# Designing an antibody Fv against an Acidimicrobiia ATP-binding protein

The target is an ATP-binding protein from Acidimicrobiia, possibly a single domain of it. The site is a face of beta strands, together with neighboring loops and helical residues.

Target sequence: MSGVANHTIEIEIPPRPDYVSLVRVVVAAAAELDPSLEPPRVDDLRVAVSEATTNAIQAHIRSGCTRPVRVSCQRSGGQVSVVVSDEGPGFDADALLQATPSDTPVRLGRESGMGISIMRALADESSIDSGPHGTDVHLRFEQP

Starting Fv: VH: EVQLQESGAELMKPGASVKISCKATGYEIVLHSTEWIKQRPGHSLEWIGEIRHLLGETYYNEKVKGKVTFTADASSNTAYMQLSSLTSEDSAVYYCARNEIDGSYWGQGTTLTVSS VL: DIELTQSPATLSVTPGDSVSLSCRASQSVKKFLHWYQQKSHESPRLLIKYASSLMSGIPSRFSGSGSGTDFTLSINSVETEDFGVYFCQQTGAYPLTFGGGTKLDIK

Structure prediction before any mutation:
């Protein structure tokens, strides 16, 4: 037998907020496998992934979509890549990030681009692909 | 620096097949989506389709159904588009692209000429 | 398929003029409308995403507006480097589609 492919852990969760903790546990466990990310990087990953998953769940709730939110986690060398995918109507992250601070949400990290700002601050690389398929949030973490 | 480098110009005969490559640098191509766009001389841009590599999902324009196949090779960090059963209407410049909220990155274009 | 109609097909202006380019969708694309510039023998360059969000590195003389079916790209005080073809693109529905383009020429 030859040709062992890279391994990706994929999970699908109901669009319910109580599943965010499951995603966080699974992805953090993947990041702690040998060779492990350093504990502060794993903590950063927990926060960023929780924000991305929450945003995806909110997109499904707002649009009435009952299909699962999908999370993919891939390890490569000293880095962990996570993609959180929703099938919501999409969003304009730049318009959200351009909102004035006077539109600040009541909940930390859950309004008009606040969670996106946190994800960008914590991940080594982040990007958002939004279109007719929904939204894919890409996050990458590596050792400092 | 994100960069997309396409394969060179191709001169093909009708009925043949061609495979255009799109090598990514500065990111892992299999973690993002790749789009393919056609532009005939003097015409507008025409979306061929996209592949969401990590999810294995492919969207083709109905107009190219059965003519086009998208693939990728993670080890070379390269996406491919294969065109089959070439006709003169396939003569065009073909672009690969990564288009996301954070940025838009295009290959330099591959000129395909199909002569009867 | 969502058809995008750009007008005018060609616009001839003198540097310093201000111009507006129109893109009309056959059905609503909400804010999922983007503007590209293409110069001869070059790849398209994204100017505006989501109707009105200016890309990094694009001069502030460019602006975009609209939602739903009617969209406008505006250029205040056209410069010689702005001549070329402008395309709108929608990403609200598959298949993604482009408009026919507006050629901005020097007069």
């Amino acid at each position: 037998m030859s040709g062992v492919a890279n391994h990706t852990i994929e999970i699908e969760i109901p669009p319910r907020p109580d599943y965010v903790s499951l995603v966080r546990v699974v992805v953090a466990a993947a990041a702690e496998l040998d060779p492990s990310l350093e504990p502060p990087r794993v903590d950063d990953l927990r926060v960023a992934v929780s924000e991305a998953t929450t945003n995806a769940i909110q997109a499904h709730i707002r649009s009435g979509c009952t299909r699962p939110v999908r999370v993919s986690c891939q390890r490569s060398g000293g880095q962990v890549s996570v993609v959180v995918s929703d099938e919501g109507p999409g969003f304009d992250a730049d318009a959200l990030l351009q909102a004035t601070p006077s539109d600040t949400p009541v909940r930390l990290g859950r309004e008009s681009g606040m969670g996106i700002s946190i994800m960008r601050a914590l991940a080594d690389e982040s990007s958002i692909d939004s279109g007719p398929h929904g939204t894919d949030v890409h996050l990458r973490f590596e050792q400092p | 620096e994100v960069q997309l480098q396409e394969s060179g110009a191709e001169l093909m005969k009708p009925g043949a097949s061609v495979k255009i490559s799109c090598k990514a640098t500065g990111y892992e191509i299999v973690l993002h989506s790749t789009e393919w766009i056609k532009q005939r001389p003097g015409h507008s841009l025409e979306w061929i389709g996209e592949i969401r590599h990590l999810l294995g999902e492919t969207y083709y324009n109905e107009k190219v159904k059965g003519k086009v196949t998208f693939t990728a090779d993670a080890s070379s960090n390269t996406a491919y588009m294969q065109l089959s059963s070439l006709t003169s209407e396939d003569s065009a410049v073909y672009y690969c692209a990564r288009n996301e909220i954070d940025g838009s990155y295009w290959g330099q274009g591959t000129t395909l000429t199909v002569s009867s | 398929d969502i058809e995008l109609t750009q007008s005018p097909a060609t616009l001839s202006v003198t540097p310093g003029d201000s111009v507006s380019l129109s893109c009309r969708a056959s059905q609503s694309v909400k804010k999922f409308l983007h503007w590209y510039q293409q110069k001869s023998h070059e790849s398209p360059r994204l100017l505006i995403k989501y109707a009105s969000s200016l890309m990094s590195g694009i001069p502030s003389r460019f602006s975009g507006s609209g939602s739903g079916t009617d969209f406008t790209l505006s250029i205040n005080s056209v410069e010689t480097e702005d001549f070329g073809v402008y395309f709108c693109q929608q990403t609200g529905a598959y298949p993604l589609t482009f408009g026919g383009g507006t050629k901005l020429d020097i007069k």

All structures and outcomes here are computed from a structural model, so treat them as plausible predictions that have not been measured. Numbering is sequential along each chain, with no antibody scheme applied.

At the start, heavy-chain CDR-H2 lies across the strands, with its R52 and E57 forming salt bridges to target D136 and R70, respectively. Heavy-chain S33 hydrogen-bonds to target D129, and CDR-H3 runs alongside target I128. The light chain covers the target loops around G90 and P132. Each step is compared with the baseline, meaning the best design so far.

## CDR-L3 and the base of CDR-H3

Step 1, light-chain G92N, gives a predicted gain and becomes the baseline. Glycine and asparagine both only graze target P132, while heavy-chain D102 loses a hydrogen bond to the backbone of target I128. These contacts don't explain the gain, though replacing a flexible glycine might steady the loop.

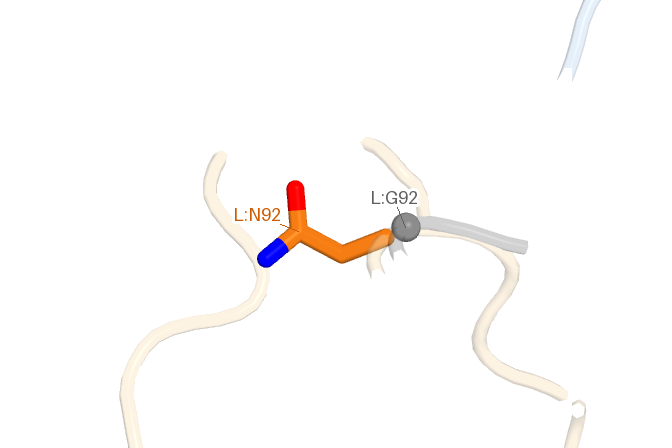
Light-chain G92N, with the old residue gray and the new one orange; target residues, blue in these close-ups, are too distant to appear here. Throughout, dashed lines are the polar contacts of just the one model drawn; the description keeps to bonds found in a majority of the models.

Step 2 is heavy-chain R98W, and the prediction is essentially unchanged. Arginine brushes target S127, whereas tryptophan finds no lasting partner. Elsewhere, the heavy chain picks up contacts with target E125, R140 and S85 but gives up others with H133 and H138. The shifts may cancel out, and the baseline keeps arginine.

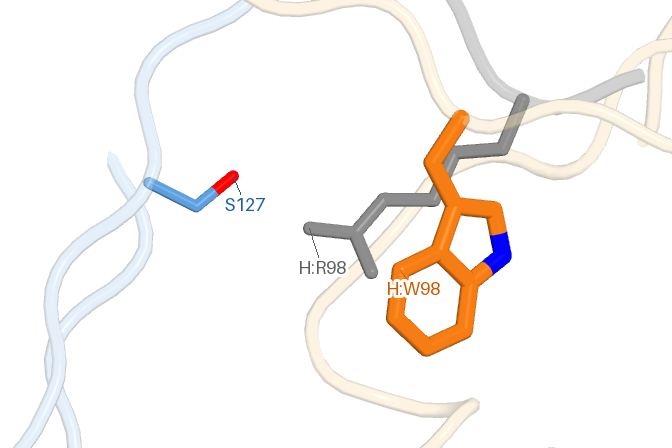
Heavy-chain R98W beside target S127.

## The light-chain edge

In step 3, light-chain K30G brings a predicted loss, so lysine stays. Neither residue holds a steady contact with the target. Nearby, light-chain F32 gains packing against target F91, and light-chain Y50 loses it against target A93. The effect is presumably indirect, perhaps from glycine loosening CDR-L1.

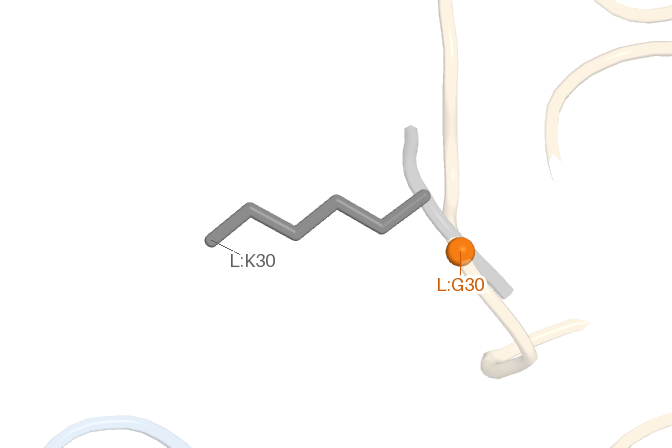
Light-chain K30G, with no target residue near enough to show.

Light-chain Y50F, step 4, is also a predicted loss and is dropped. Both rings rest against target A93, so the contacts offer no explanation. The chemical difference is tyrosine's hydroxyl, which may suit a partly exposed position better than a bare ring does.

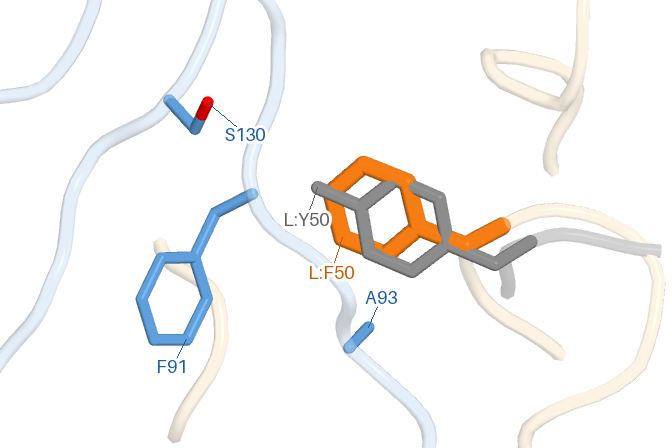
Light-chain Y50F with target F91, A93 and S130.

## The tip of CDR-H3

Step 5 makes the heavy-chain change I101V, for a predicted gain that is carried forward. Isoleucine touches target F91, I128 and S130, while valine sits against target L96 and I128. Both keep the backbone-to-backbone hydrogen bond with I128. Valine is still hydrophobic and beta-branched but one carbon smaller, so it may fit this patch more comfortably. The gain comes even though light-chain F32 loses its contact with target G90.

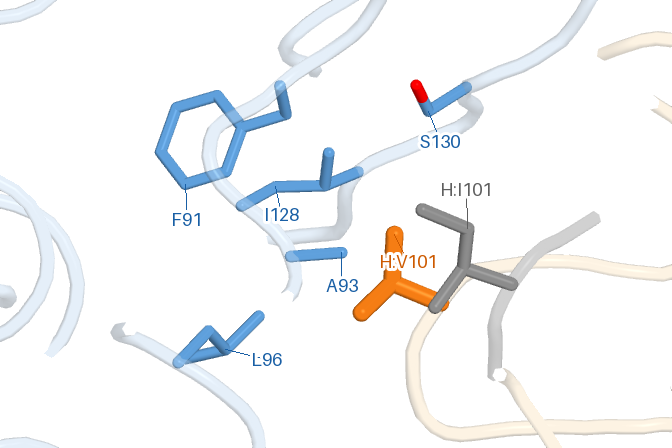
Heavy-chain I101V among target F91, A93, L96, I128 and S130.

## Polar and charged positions around the site

A predicted loss follows from step 6, heavy-chain E57K. Glutamate forms a salt bridge with target R70. Lysine pairs with target E87 instead, but also comes close to the positive charge of target R67. Heavy-chain R52 rearranges its hydrogen bonds, and heavy-chain E100 stops packing against target D129. The new charge pair apparently fails to make up for the old one, and glutamate stays.

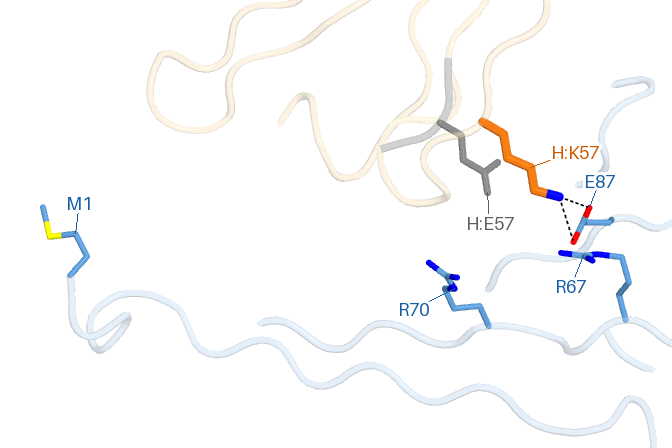
Heavy-chain E57K with target R67, R70 and E87.

Step 7, heavy-chain S33K, produces a large predicted loss and is set aside. Serine hydrogen-bonds to target D129. With lysine, the Fv is modelled in a different pose, where the new side chain pairs with target D43. A positive charge near an aspartate can look attractive, but lysine is probably too long for the space serine occupies.

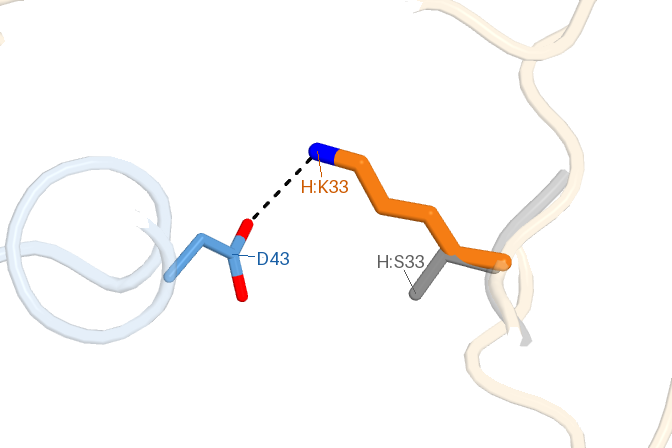
Heavy-chain S33K with target D43, the old binder laid onto the new pose.

With light-chain K49S in step 8, the result is a predicted loss. This framework position makes no steady target contact as either residue, and light-chain F32 actually regains its packing against target G90. The contacts leave the loss unexplained. Lysine, which may support the neighboring loops, is retained.

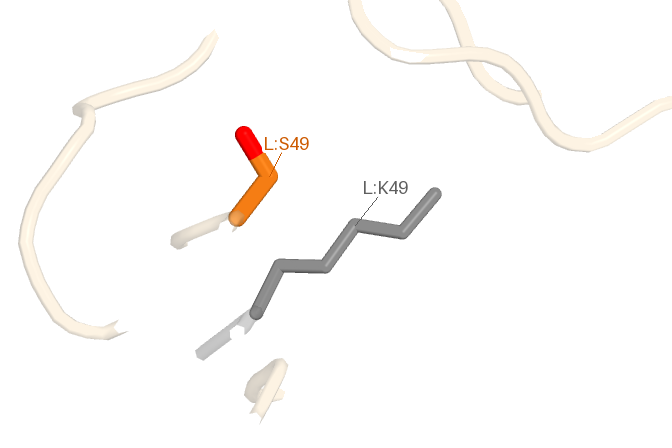
Light-chain K49S, with no target residue within drawing range.

## CDR-H2 on the strand face

Step 9 tries heavy-chain R52Y, and the predicted loss is large. Arginine forms a salt bridge with target D136 and both lies against and hydrogen-bonds to target H133. The tyrosine variant cannot be placed on the target with confidence, so its contacts are unknown. A neutral, rigid ring likely cannot replace arginine's charge and reach, and the baseline stands.

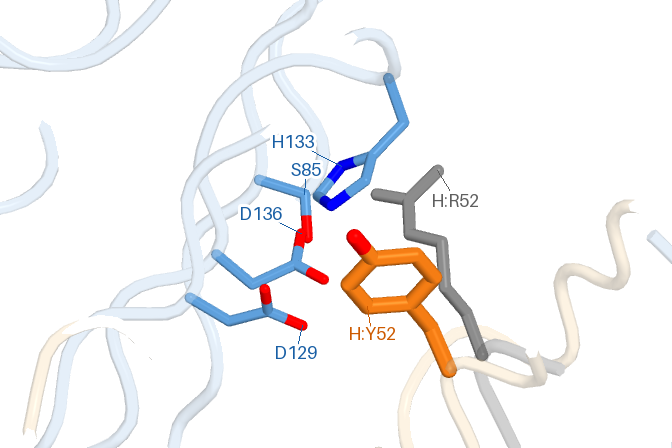
Heavy-chain R52Y laid onto the earlier design's pose, with target S85, D129, H133 and D136.

Step 10 tries heavy-chain L55W, which gives a large predicted gain and joins the baseline. Leucine only skims target R70, S85 and D136. Tryptophan spreads over target E10, R70, S72 and S85, and also hydrogen-bonds to S85. The indole seems well matched to this polar surface: its broad face can cover side chains that leucine hardly reaches, and its NH can donate a hydrogen bond.

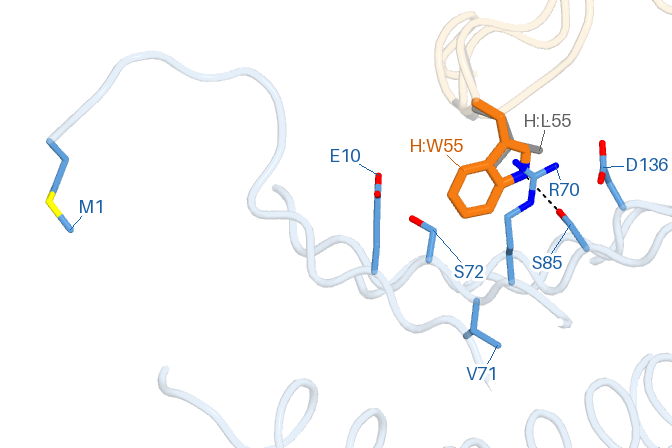
Heavy-chain L55W with target E10, R70, V71, S72, S85 and D136.

## CDR-L1

Step 11 repeats light-chain K30G on the current baseline and again gives a predicted loss. Neither residue engages the target. Light-chain Y94 gains a hydrogen bond to target H133, but heavy-chain E100 trades its hydrogen bond to target S127 for simple packing and loses contact with target I128 and D129. Two losses on different backgrounds support an indirect role for the lysine, or a cost to glycine, and lysine is kept.

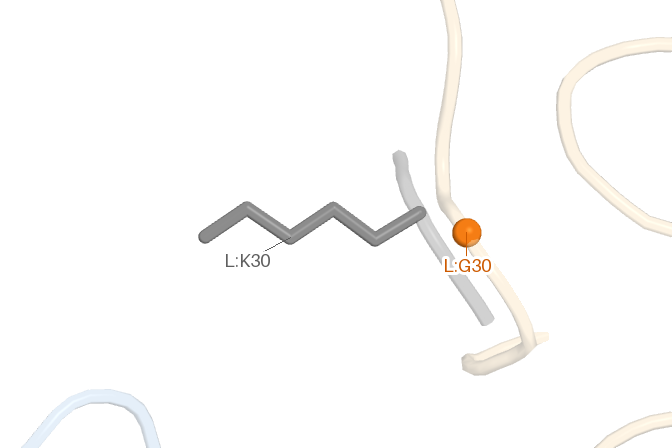
Light-chain K30G, with no target residue close enough to draw.

Light-chain F32N, in step 12, leaves the prediction about level and is not adopted. Phenylalanine lies against target G90, while asparagine has no consistent target contact, so the ring's contribution looks small. Heavy-chain E100 shifts just as in step 11, which suggests that this shift alone does not account for the loss there.

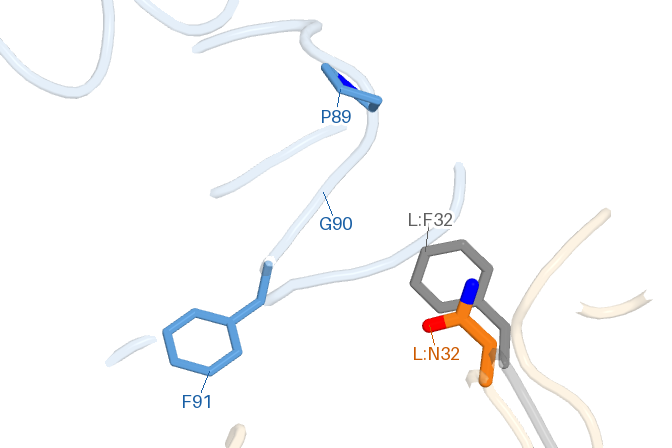
Light-chain F32N near target P89, G90 and F91.

## The margins of CDR-H3 and CDR-H1

In step 13, heavy-chain D102N makes little predicted difference. Aspartate forms a salt bridge with target R120, which the similarly sized but neutral asparagine only brushes. The bridge may add little overall, as often happens when water competes for the charges. Aspartate remains in the baseline.

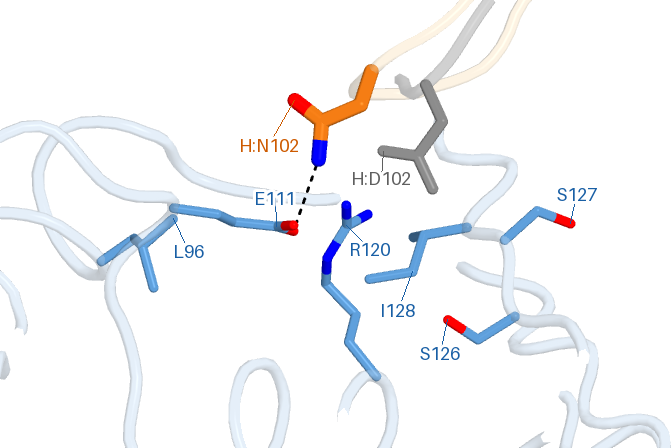
Heavy-chain D102N with target residues including R120, S127 and I128.

Step 14, heavy-chain L31T, is neither a predicted gain nor a loss, so leucine stays. Its backbone hydrogen bond to target H138 gives way to threonine's glancing contacts with target Q74, V83 and H138. Heavy-chain E100 loses its contacts with target S127, I128 and D129, while heavy-chain H32 gains a hydrogen bond to S127, possibly compensating.

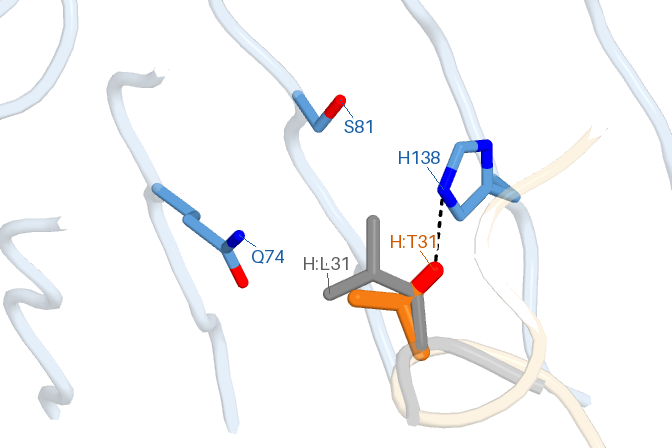
Heavy-chain L31T with target Q74, S81 and H138.

## The whole interface

The best design combines light-chain G92N with heavy-chain I101V and L55W. It shows a large predicted gain over the start, and its interface is modelled with confidence.

Final Fv: VH: EVQLQESGAELMKPGASVKISCKATGYEIVLHSTEWIKQRPGHSLEWIGEIRHLWGETYYNEKVKGKVTFTADASSNTAYMQLSSLTSEDSAVYYCARNEVDGSYWGQGTTLTVSS VL: DIELTQSPATLSVTPGDSVSLSCRASQSVKKFLHWYQQKSHESPRLLIKYASSLMSGIPSRFSGSGSGTDFTLSINSVETEDFGVYFCQQTNAYPLTFGGGTKLDIK

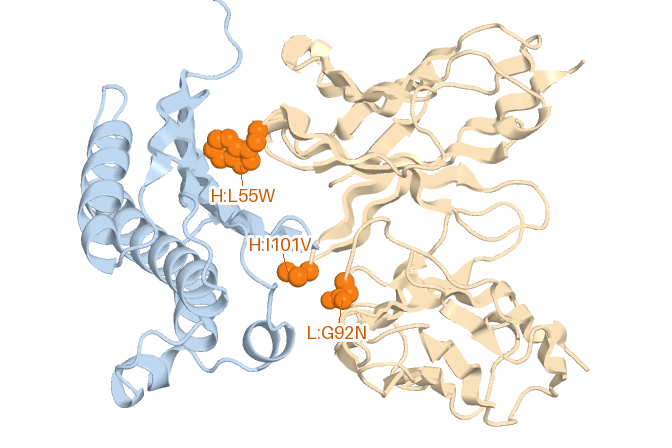
The final complex, with the target pale blue, the binder pale orange and the side chains that differ from the start as orange spheres.

The predictions favor a binder anchored on the target's strands by its heavy chain. In CDR-H2, that means a broad aromatic able to donate a hydrogen bond at position 55, arginine at 52 facing target D136 and H133, and an acid at 57 facing target R70. Heavy-chain position 33 does better with small, polar serine beside target D129. At heavy-chain 101, compact valine is preferred against target F91, L96 and I128, with its backbone paired to I128.

On the light chain, the predictions favor asparagine over glycine at 92, tyrosine over phenylalanine at 50, and the lysines at 30 and 49, although direct contacts explain none of these preferences. Heavy-chain positions 31, 98 and 102 and light-chain position 32 each tolerate the one substitution tried.

The changes to avoid most are lysine at heavy-chain 33 and tyrosine at heavy-chain 52, since neither preserves a confident version of the modelled pose. Reversing the charge at heavy-chain 57 is also predicted to cost, even though it creates a new salt bridge.